Nanobody mutations against a Fusobacterium heat-inducible protein

This site on the Fusobacterium heat-inducible protein presents a hydrophobic loop beside strands rich in glutamate and glutamine. A binder has to cover the nonpolar surface while finding partners for the polar groups it takes out of water. All structures and outcomes here come from computation, and none has been measured.

Target sequence: MKKIILSITILISLIGCTNLEKKEESLPQTINSVVELINVEYNLVNIFPDQGLTLGFDENGRIFGYSGLNRFFGRAEIINGSIKIVSLSSTRMGGSREDLIREDQYLTLLKSMTKIQKENENLVLSNEKEEQLIFSVK

Starting nanobody: EVQLVESGGGVVQPGGSLRLSCVASRIIFRSHVMAWYRQTPGNQRDWLATILASGRTYYADSVKGRFTVSRDNAKNTVYLQMNSLRPEDTALYYCRDERNDYWGQGTLVTVSS

Backbone model:
Amino acid sequence: MKKIILSITILISLIGCTNLEKKEESLPQTINSVVELINVEYNLVNIFPDQGLTLGFDENGRIFGYSGLNRFFGRAEIINGSIKIVSLSSTRMGGSREDLIREDQYLTLLKSMTKIQKENENLVLSNEKEEQLIFSVK
Amino acid sequence: EVQLVESGGGVVQPGGSLRLSCVASRIIFRSHVMAWYRQTPGNQRDWLATILASGRTYYADSVKGRFTVSRDNAKNTVYLQMNSLRPEDTALYYCRDERNDYWGQGTLVTVSS
């Protein structure tokens, strides 16, 4: 059943009621394995979007991307919407203090993610602390 | 359809403060990731700050320490408190729902003596 939250609809209907059932929904799609993600390098859009941060996957369970100063590489296990980053290594280029902090913030969040799903064309990773990394294919 | 409406912009002297608001409708706001951007004429939109559903915040270097993003989930509202304003902060300010890629219409902030 479409779970239109009736309380929200009721707030709308206080204005003289136009019964809209509509919708468009952006249903989350469970990602069951890494093979559903290959051939795409995703761009981070919800934090530091001007820094070109990325995440990609290959068919062998490897992950890779750009973390603002460095390329990183690792392995992830993806099963039924759960993700576990098993290992993560990077190149060792230096930069300003701000760049190093930002890189650490991204990689620390990435390593903490436990759920993975698609919403439309976006890839959404999240954890039990309600923290999110949102990626786009653009 | 989602609507985001920014308000609170205006004219302020350098060193002053403003608080912007962005009210969201037709979403389950508490689970959404909200952000603030700004744009000057002839330039692309610059990201300023993001607040995650957890309340955790991230800032662009240009505003860190001067701007604070916060949210009130009961009012479906995200705020941007802007302190120590400078002439280069003059811009049109937008809120964005990063989870659904929706933008508001913007509110103008002018910092001038």
């Amino acid at each position: 059943m479409k779970k239109i939250i009736l309380s929200i609809t009721i707030l709308i209907s206080l204005i003289g009621c136009t019964n809209l059932e509509k919708k468009e929904e952006s249903l989350p799609q469970t990602i069951n394995s890494v093979v559903e993600l290959i051939n795409v390098e995703y761009n981070l859009v919800n934090i530091f979007p001007d820094q070109g941060l990325t995440l990609g996957f290959d068919e062998n369970g490897r992950i890779f991307g750009y973390s603002g100063l460095n390329r990183f590489f690792g392995r992830a296990e993806i099963i039924n919407g759960s993700i576990k980053i098993v290992s993560l290594s990077s190149t060792r280029m230096g930069g300003s203090r701000e760049d190093l902090i930002r890189e650490d913030q991204y990689l620390t969040l990435l390593k903490s993610m436990t759920k993975i799903q698609k919403e439309n064309e976006n890839l959404v990773l999240s954890n039990e602390k309600e923290e999110q990394l949102i990626f786009s294919v653009k | 359809e989602v609507q985001l409406v920014e308000s609170g912009g205006g004219v302020v002297q350098p060193g002053g403060s403003l608080r912007l608001s962005c009210v969201a409708s037709r979403i389950i706001f508490r689970s959404h990731v909200m952000a603030w951007y700004r744009q000057t004429p002839g330039n692309q939109r610059d990201w300023l700050a993001t607040i995650l559903a957890s309340g955790r915040t991230y800032y662009a270097d240009s505003v860190k320490g001067r701007f604070t993003v916060s949210r009130d989930n009961a009012k479906n509202t995200v705020y941007l408190q802007m302190n120590s304003l400078r002439p280069e902060d003059t811009a049109l300010y937008y809120c964005r729902d990063e989870r659904n890629d929706y933008w508001g219409q913007g509110t103008l902030v002018t910092v001038s003596s």

Numbering is sequential along each chain, with no antibody scheme. Initially, the binder's Trp47, Thr50 and Tyr58 cover the target's loop from Asn46 to Pro49, while Val33 and the middle of CDR2 meet the stretch from Glu130 to Ile134. The binder's Arg56, Asp61 and Arg99 form salt bridges with the target's Glu131, Arg102 and Glu119, respectively. Each design is made from, and compared with, the best so far, called the working design.

Thr50Asn, in CDR2, ranks far worse. Threonine hydrogen-bonds to the backbone of the target's Asn46 and rests against Ile47. The mutant has no reliable placement, so its contacts are unknown, but asparagine may lack the compact, partly nonpolar shape this spot needs.

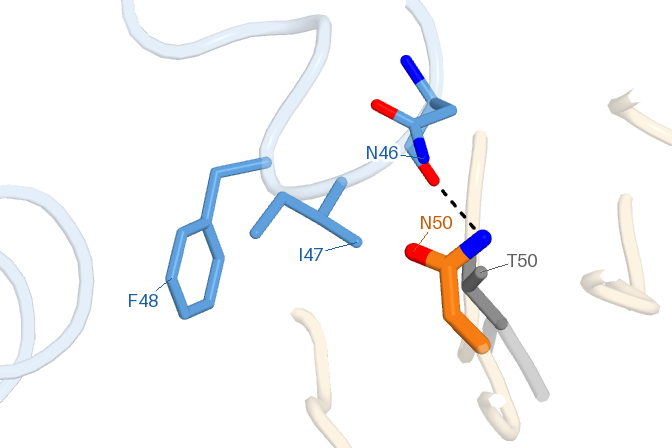
Thr50Asn, with the old side chain in gray, the new in orange, and the target's Asn46, Ile47 and Phe48 in blue. Here and below, any dashes link polar atoms that lie close in one sampled model; the description keeps to bonds found in a majority of the models.

Leu52Met, also in CDR2, ranks better and becomes the working design. Packing moves from the target's Glu131 to Gln132, perhaps because unbranched methionine bends more freely. The binder's Arg99 gains a hydrogen bond to Gln132, although Ala53 loses its backbone bond to that residue and Val33 leaves the target's Ile134.

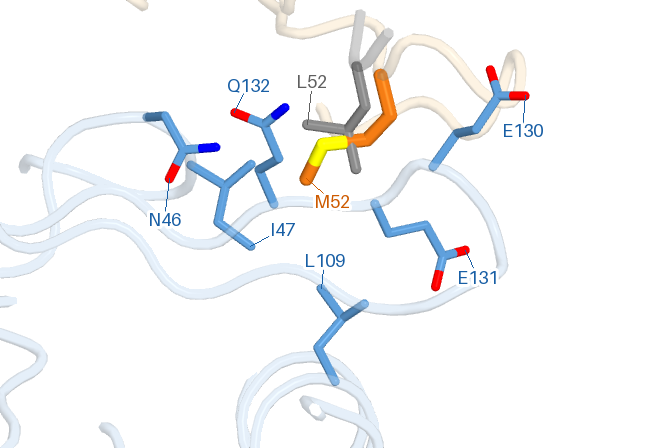
Leu52Met near the target's Ile47, Glu131 and Gln132.

Tyr58Arg + Glu98Ile ranks far worse. Tyr58 in CDR2 lies against the target's Ile47, Phe48, Gln105 and Leu109, and Glu98 in CDR3 against Asn46. No dependable complex emerges. Either charge on a largely nonpolar patch or hydrocarbon beside an amide could be responsible.

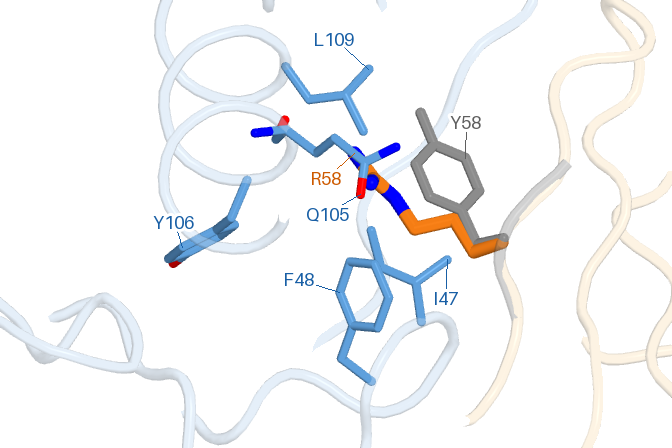
Tyr58Arg overlaid on the earlier pose, with the target's Ile47, Phe48, Gln105 and Leu109.

With Val33Ile + Ala53Leu, the design ranks far worse. Isoleucine in CDR1 keeps valine's contact with the target's Gln132, and leucine in CDR2 presses on Glu130, which alanine only grazes. However, the binder shifts, and its Ser54 loses both packing and a backbone hydrogen bond with Glu130. Added bulk probably pries the backbones apart.

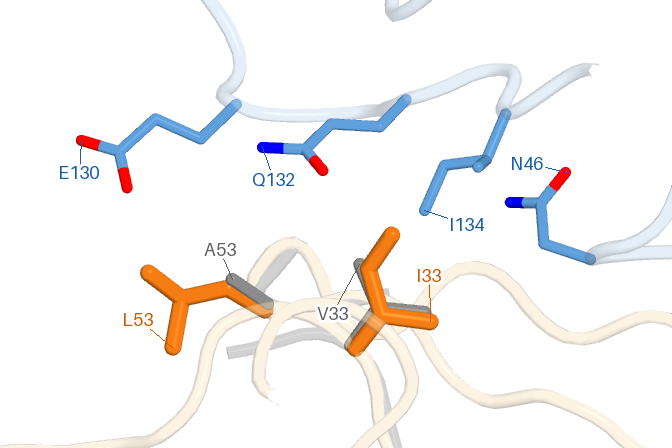
Val33Ile + Ala53Leu by the target's Glu130 and Gln132, with the old binder overlaid on the new pose.

Ser31Lys + Arg56Ser ranks better, and both mutations carry forward. Position 31 in CDR1 goes from brushing the target's Gln132 to bonding with it through the binder's backbone. In CDR2, Arg56 by now hardly reaches the target's Glu131, whereas serine hydrogen-bonds to it. The binder's Met52 also gains contact with the target's Ile47. Either mutation could account for the improvement.

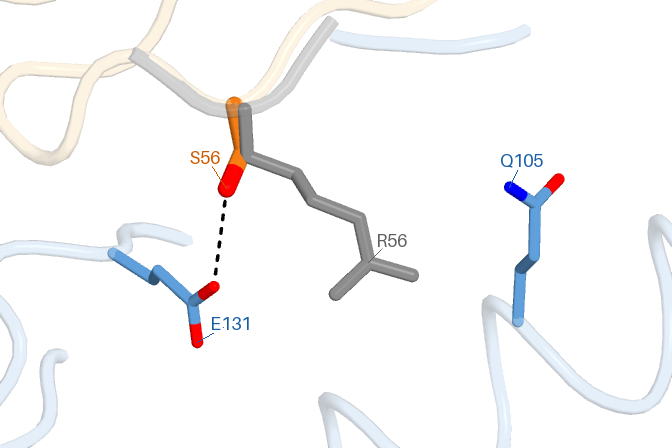
Arg56Ser beside the target's Gln105 and Glu131.

Lys31Thr + Ser56Lys ranks worse. The hydrogen bonds to the target's Gln132 and Glu131 fade to marginal contacts, and the binder's Met52 comes off Ile47. Lysine at 56 engages as weakly as the arginine in the previous working design, suggesting that a short hydroxyl side chain fits better than a long cation.

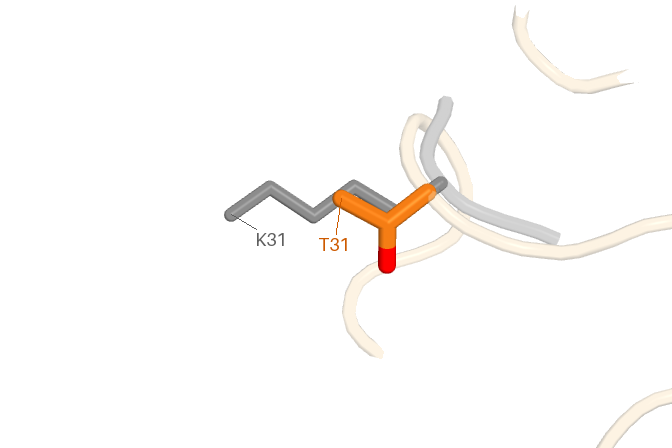
Lys31Thr, with no target residue near enough to draw.

Met52Asn + Arg99Lys ranks far worse. Methionine's packing on the target's Ile47 and Gln132 is left to a shorter, polar amide, while the CDR3 arginine that pairs with Glu119 becomes another cation. The binder cannot be placed with confidence, and this design alone does not separate the two effects.

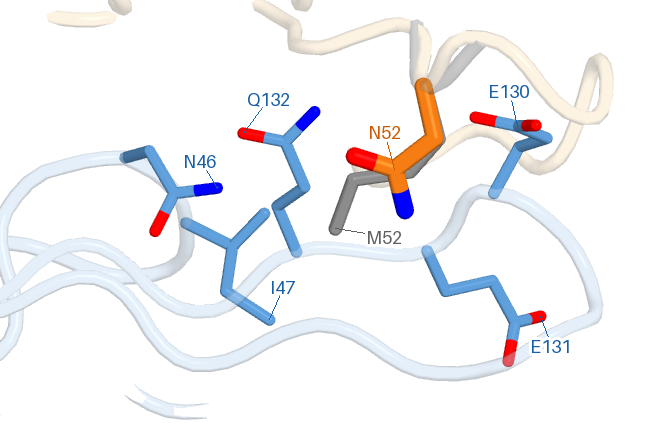
Met52Asn overlaid on the earlier pose, near the target's Ile47, Glu131 and Gln132.

The design with Thr50Leu + Arg99Tyr ranks far worse. Leucine has no hydroxyl for the backbone of the target's Asn46, and tyrosine has no charge for Glu119. Either loss could matter, but the modelled complex is too uncertain to show new contacts.

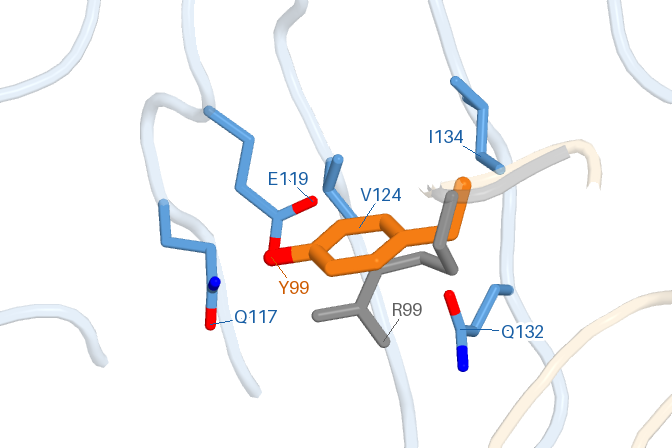
Arg99Tyr overlaid on the earlier pose, with the target's Gln117, Glu119 and Gln132.

Tyr59Phe + Arg99Lys ranks about the same and is not kept. Either ring at CDR2 position 59 only skims the target's Phe48. Lysine gives up the salt bridge to the target's Glu119, and Met52 loses its contact with Ile47, at little apparent cost. This tolerance points to Met52Asn as the likelier problem in Met52Asn + Arg99Lys.

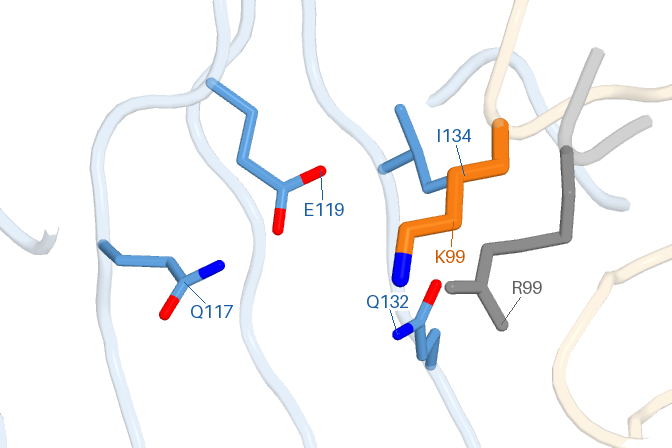
Arg99Lys among the target's Gln117, Glu119, Gln132 and Ile134.

Ala53Lys + Tyr58Gly ranks far worse. Glycine removes the ring covering the target's Ile47, Phe48, Gln105 and Leu109, while lysine adds bulk where alanine just reaches Glu130. No trustworthy arrangement results, and any attraction to that glutamate seems insufficient to compensate.

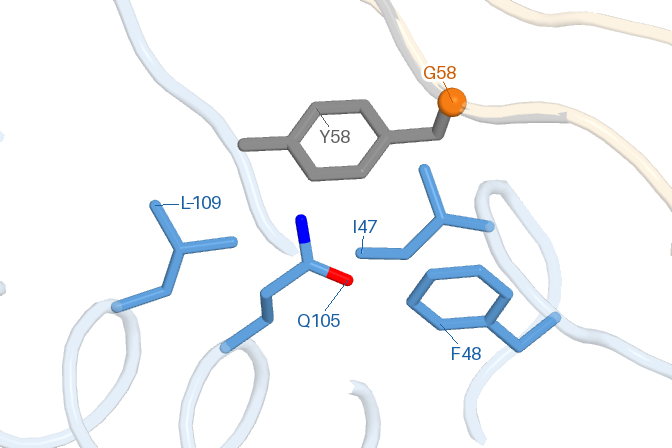
Tyr58Gly overlaid on the earlier pose, facing the target's Ile47, Phe48, Gln105 and Leu109.

Combining Val33Tyr + Ser54Lys gives a design that ranks far worse. Valine sits against the target's Gln132, and serine pairs backbone to backbone with Glu130. Both replacements are much larger and may crowd this close approach, though their placement is unresolved.

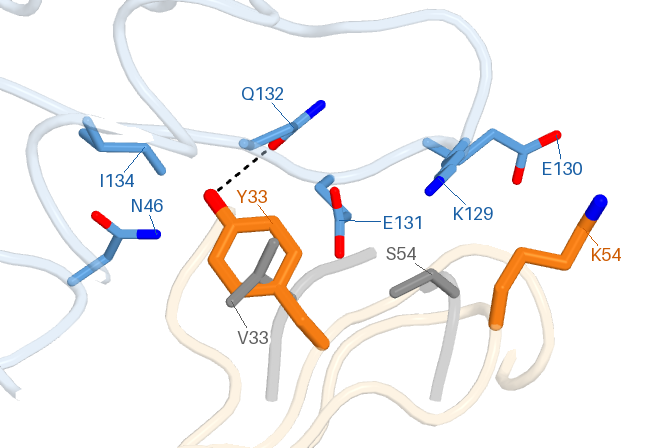
Val33Tyr + Ser54Lys with the target's Lys129, Glu130, Glu131 and Gln132.

Val33Tyr + Arg99His also ranks far worse. Tyrosine keeps contact with the target's Gln132, adds Glu131 and hydrogen-bonds to the Glu130 backbone. Histidine, shorter than arginine and mostly neutral, loses the Glu119 salt bridge, and the binder's Met52 parts from Gln132. The new contacts apparently do not offset what is disturbed.

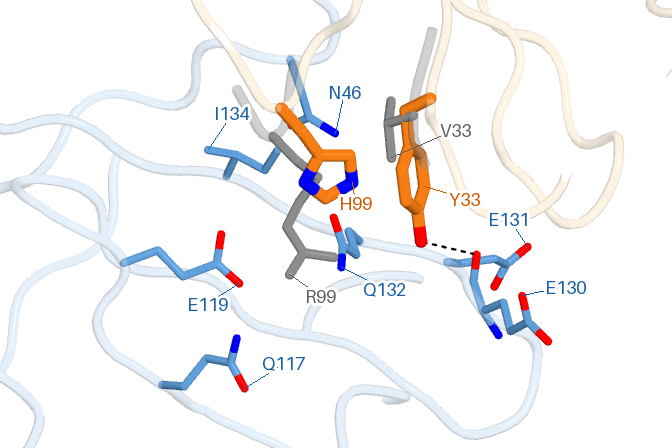
Val33Tyr + Arg99His near the target's Glu119, Glu130, Glu131 and Gln132.

Ile28Thr + Glu98Gln + Asn100Arg ranks better and becomes the working design. Glutamine retains glutamate's packing against the target's Asn46 and adds a hydrogen bond to its backbone, plausibly because an amide can donate where a carboxylate cannot. Positions 28 in CDR1 and 100 in CDR3 make no lasting target contact before or after, but their contribution cannot be excluded.

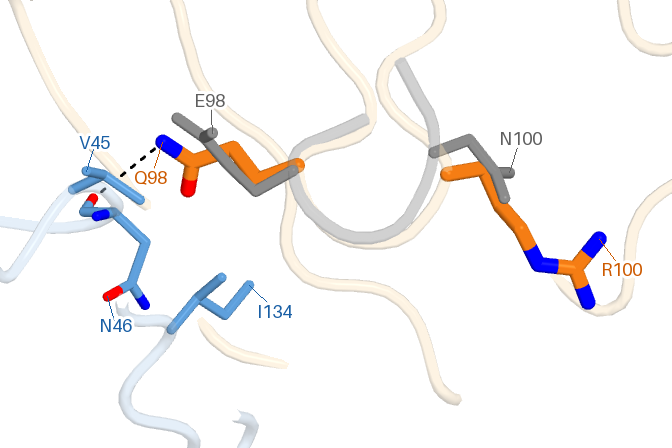
Glu98Gln + Asn100Arg with the target's Val45, Asn46 and Ile134.

Phe29Leu + His32Ser ranks better and is carried forward. Neither CDR1 position holds a steady contact with the target in either form, so direct contacts do not explain the result. The binder's framework Trp47 gains a hydrogen bond to the backbone of the target's Asn46, possibly through a subtle change in seating.

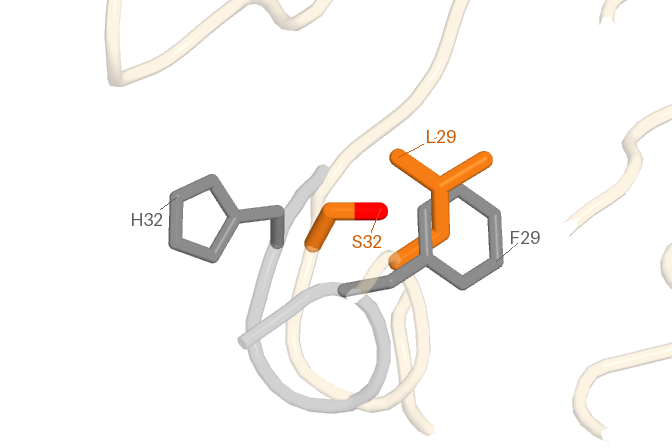
Phe29Leu + His32Ser, with no target residue within drawing range.

Val33Leu + Tyr58Arg ranks worse and is dropped. Leucine trades the target's Gln132 for Asn46 and Ile134, while arginine keeps Ile47 and Phe48 but loses Gln105 and Leu109. The binder's Lys31 gains a salt bridge to Glu130 and Ala53 a backbone bond to Gln132, but Arg99 loses its hold on Gln132. A slender arginine probably covers the patch less well than a ring.

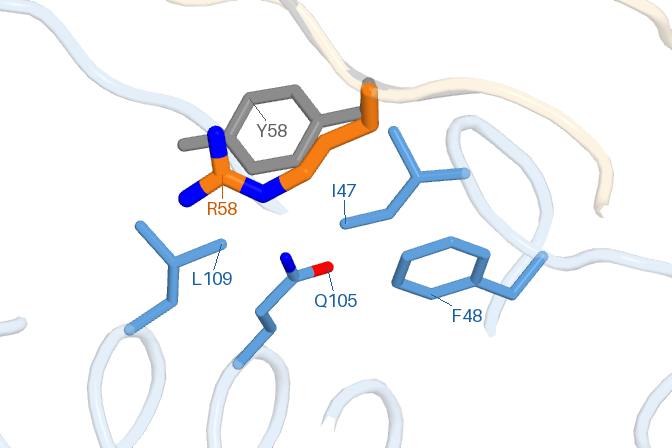
Tyr58Arg by the target's Ile47, Phe48, Gln105 and Leu109, with the old binder overlaid on the new pose.

The best design overall carries Ile28Thr + Phe29Leu + Ser31Lys + His32Ser + Leu52Met + Arg56Ser + Glu98Gln + Asn100Arg. It ranks far better than the start, and its interface is predicted with confidence.

Final sequence: EVQLVESGGGVVQPGGSLRLSCVASRITLRKSVMAWYRQTPGNQRDWLATIMASGSTYYADSVKGRFTVSRDNAKNTVYLQMNSLRPEDTALYYCRDQRRDYWGQGTLVTVSS

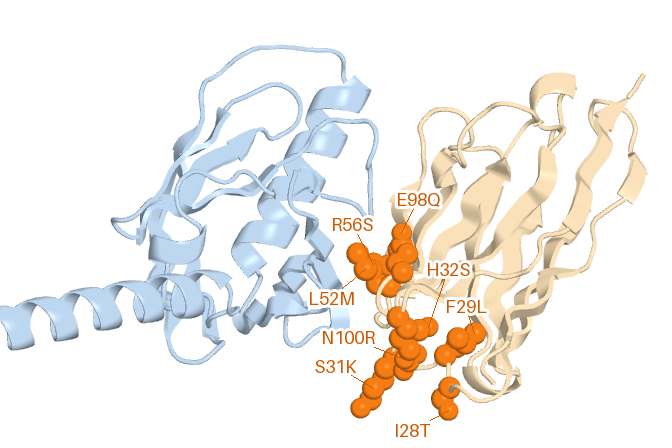
The final complex, with the target in pale blue, the binder in pale orange and side chains that differ from the start as orange spheres.

The predictions favor aromatic cover for the target's hydrophobic loop, supplied by the binder's Tyr58 and Trp47, with flexible, nonpolar Met52 against the neighboring strand. They also favor neutral hydrogen-bonding groups: Thr50 and Gln98 for the backbone of the target's Asn46, and Ser56 for Glu131. The binder's Arg99 reaches the target's Gln117, Glu119 and Gln132, although lysine appears tolerable there. Its Asp61 pairs with the target's Arg102 but, like Trp47, is never varied.

The predictions favor keeping binder positions 33, 53 and 54 small, which probably lets the Ser54 backbone meet the target's Glu130. They disfavor designs that enlarge these residues, replace Thr50, remove the ring at 58 or lose the positive charge at 99. Most of these preferences are inferred from combined mutations, but together they suggest that close fit and well-placed hydrogen bonds do more for predicted binding than simply setting cations beside the target's glutamates.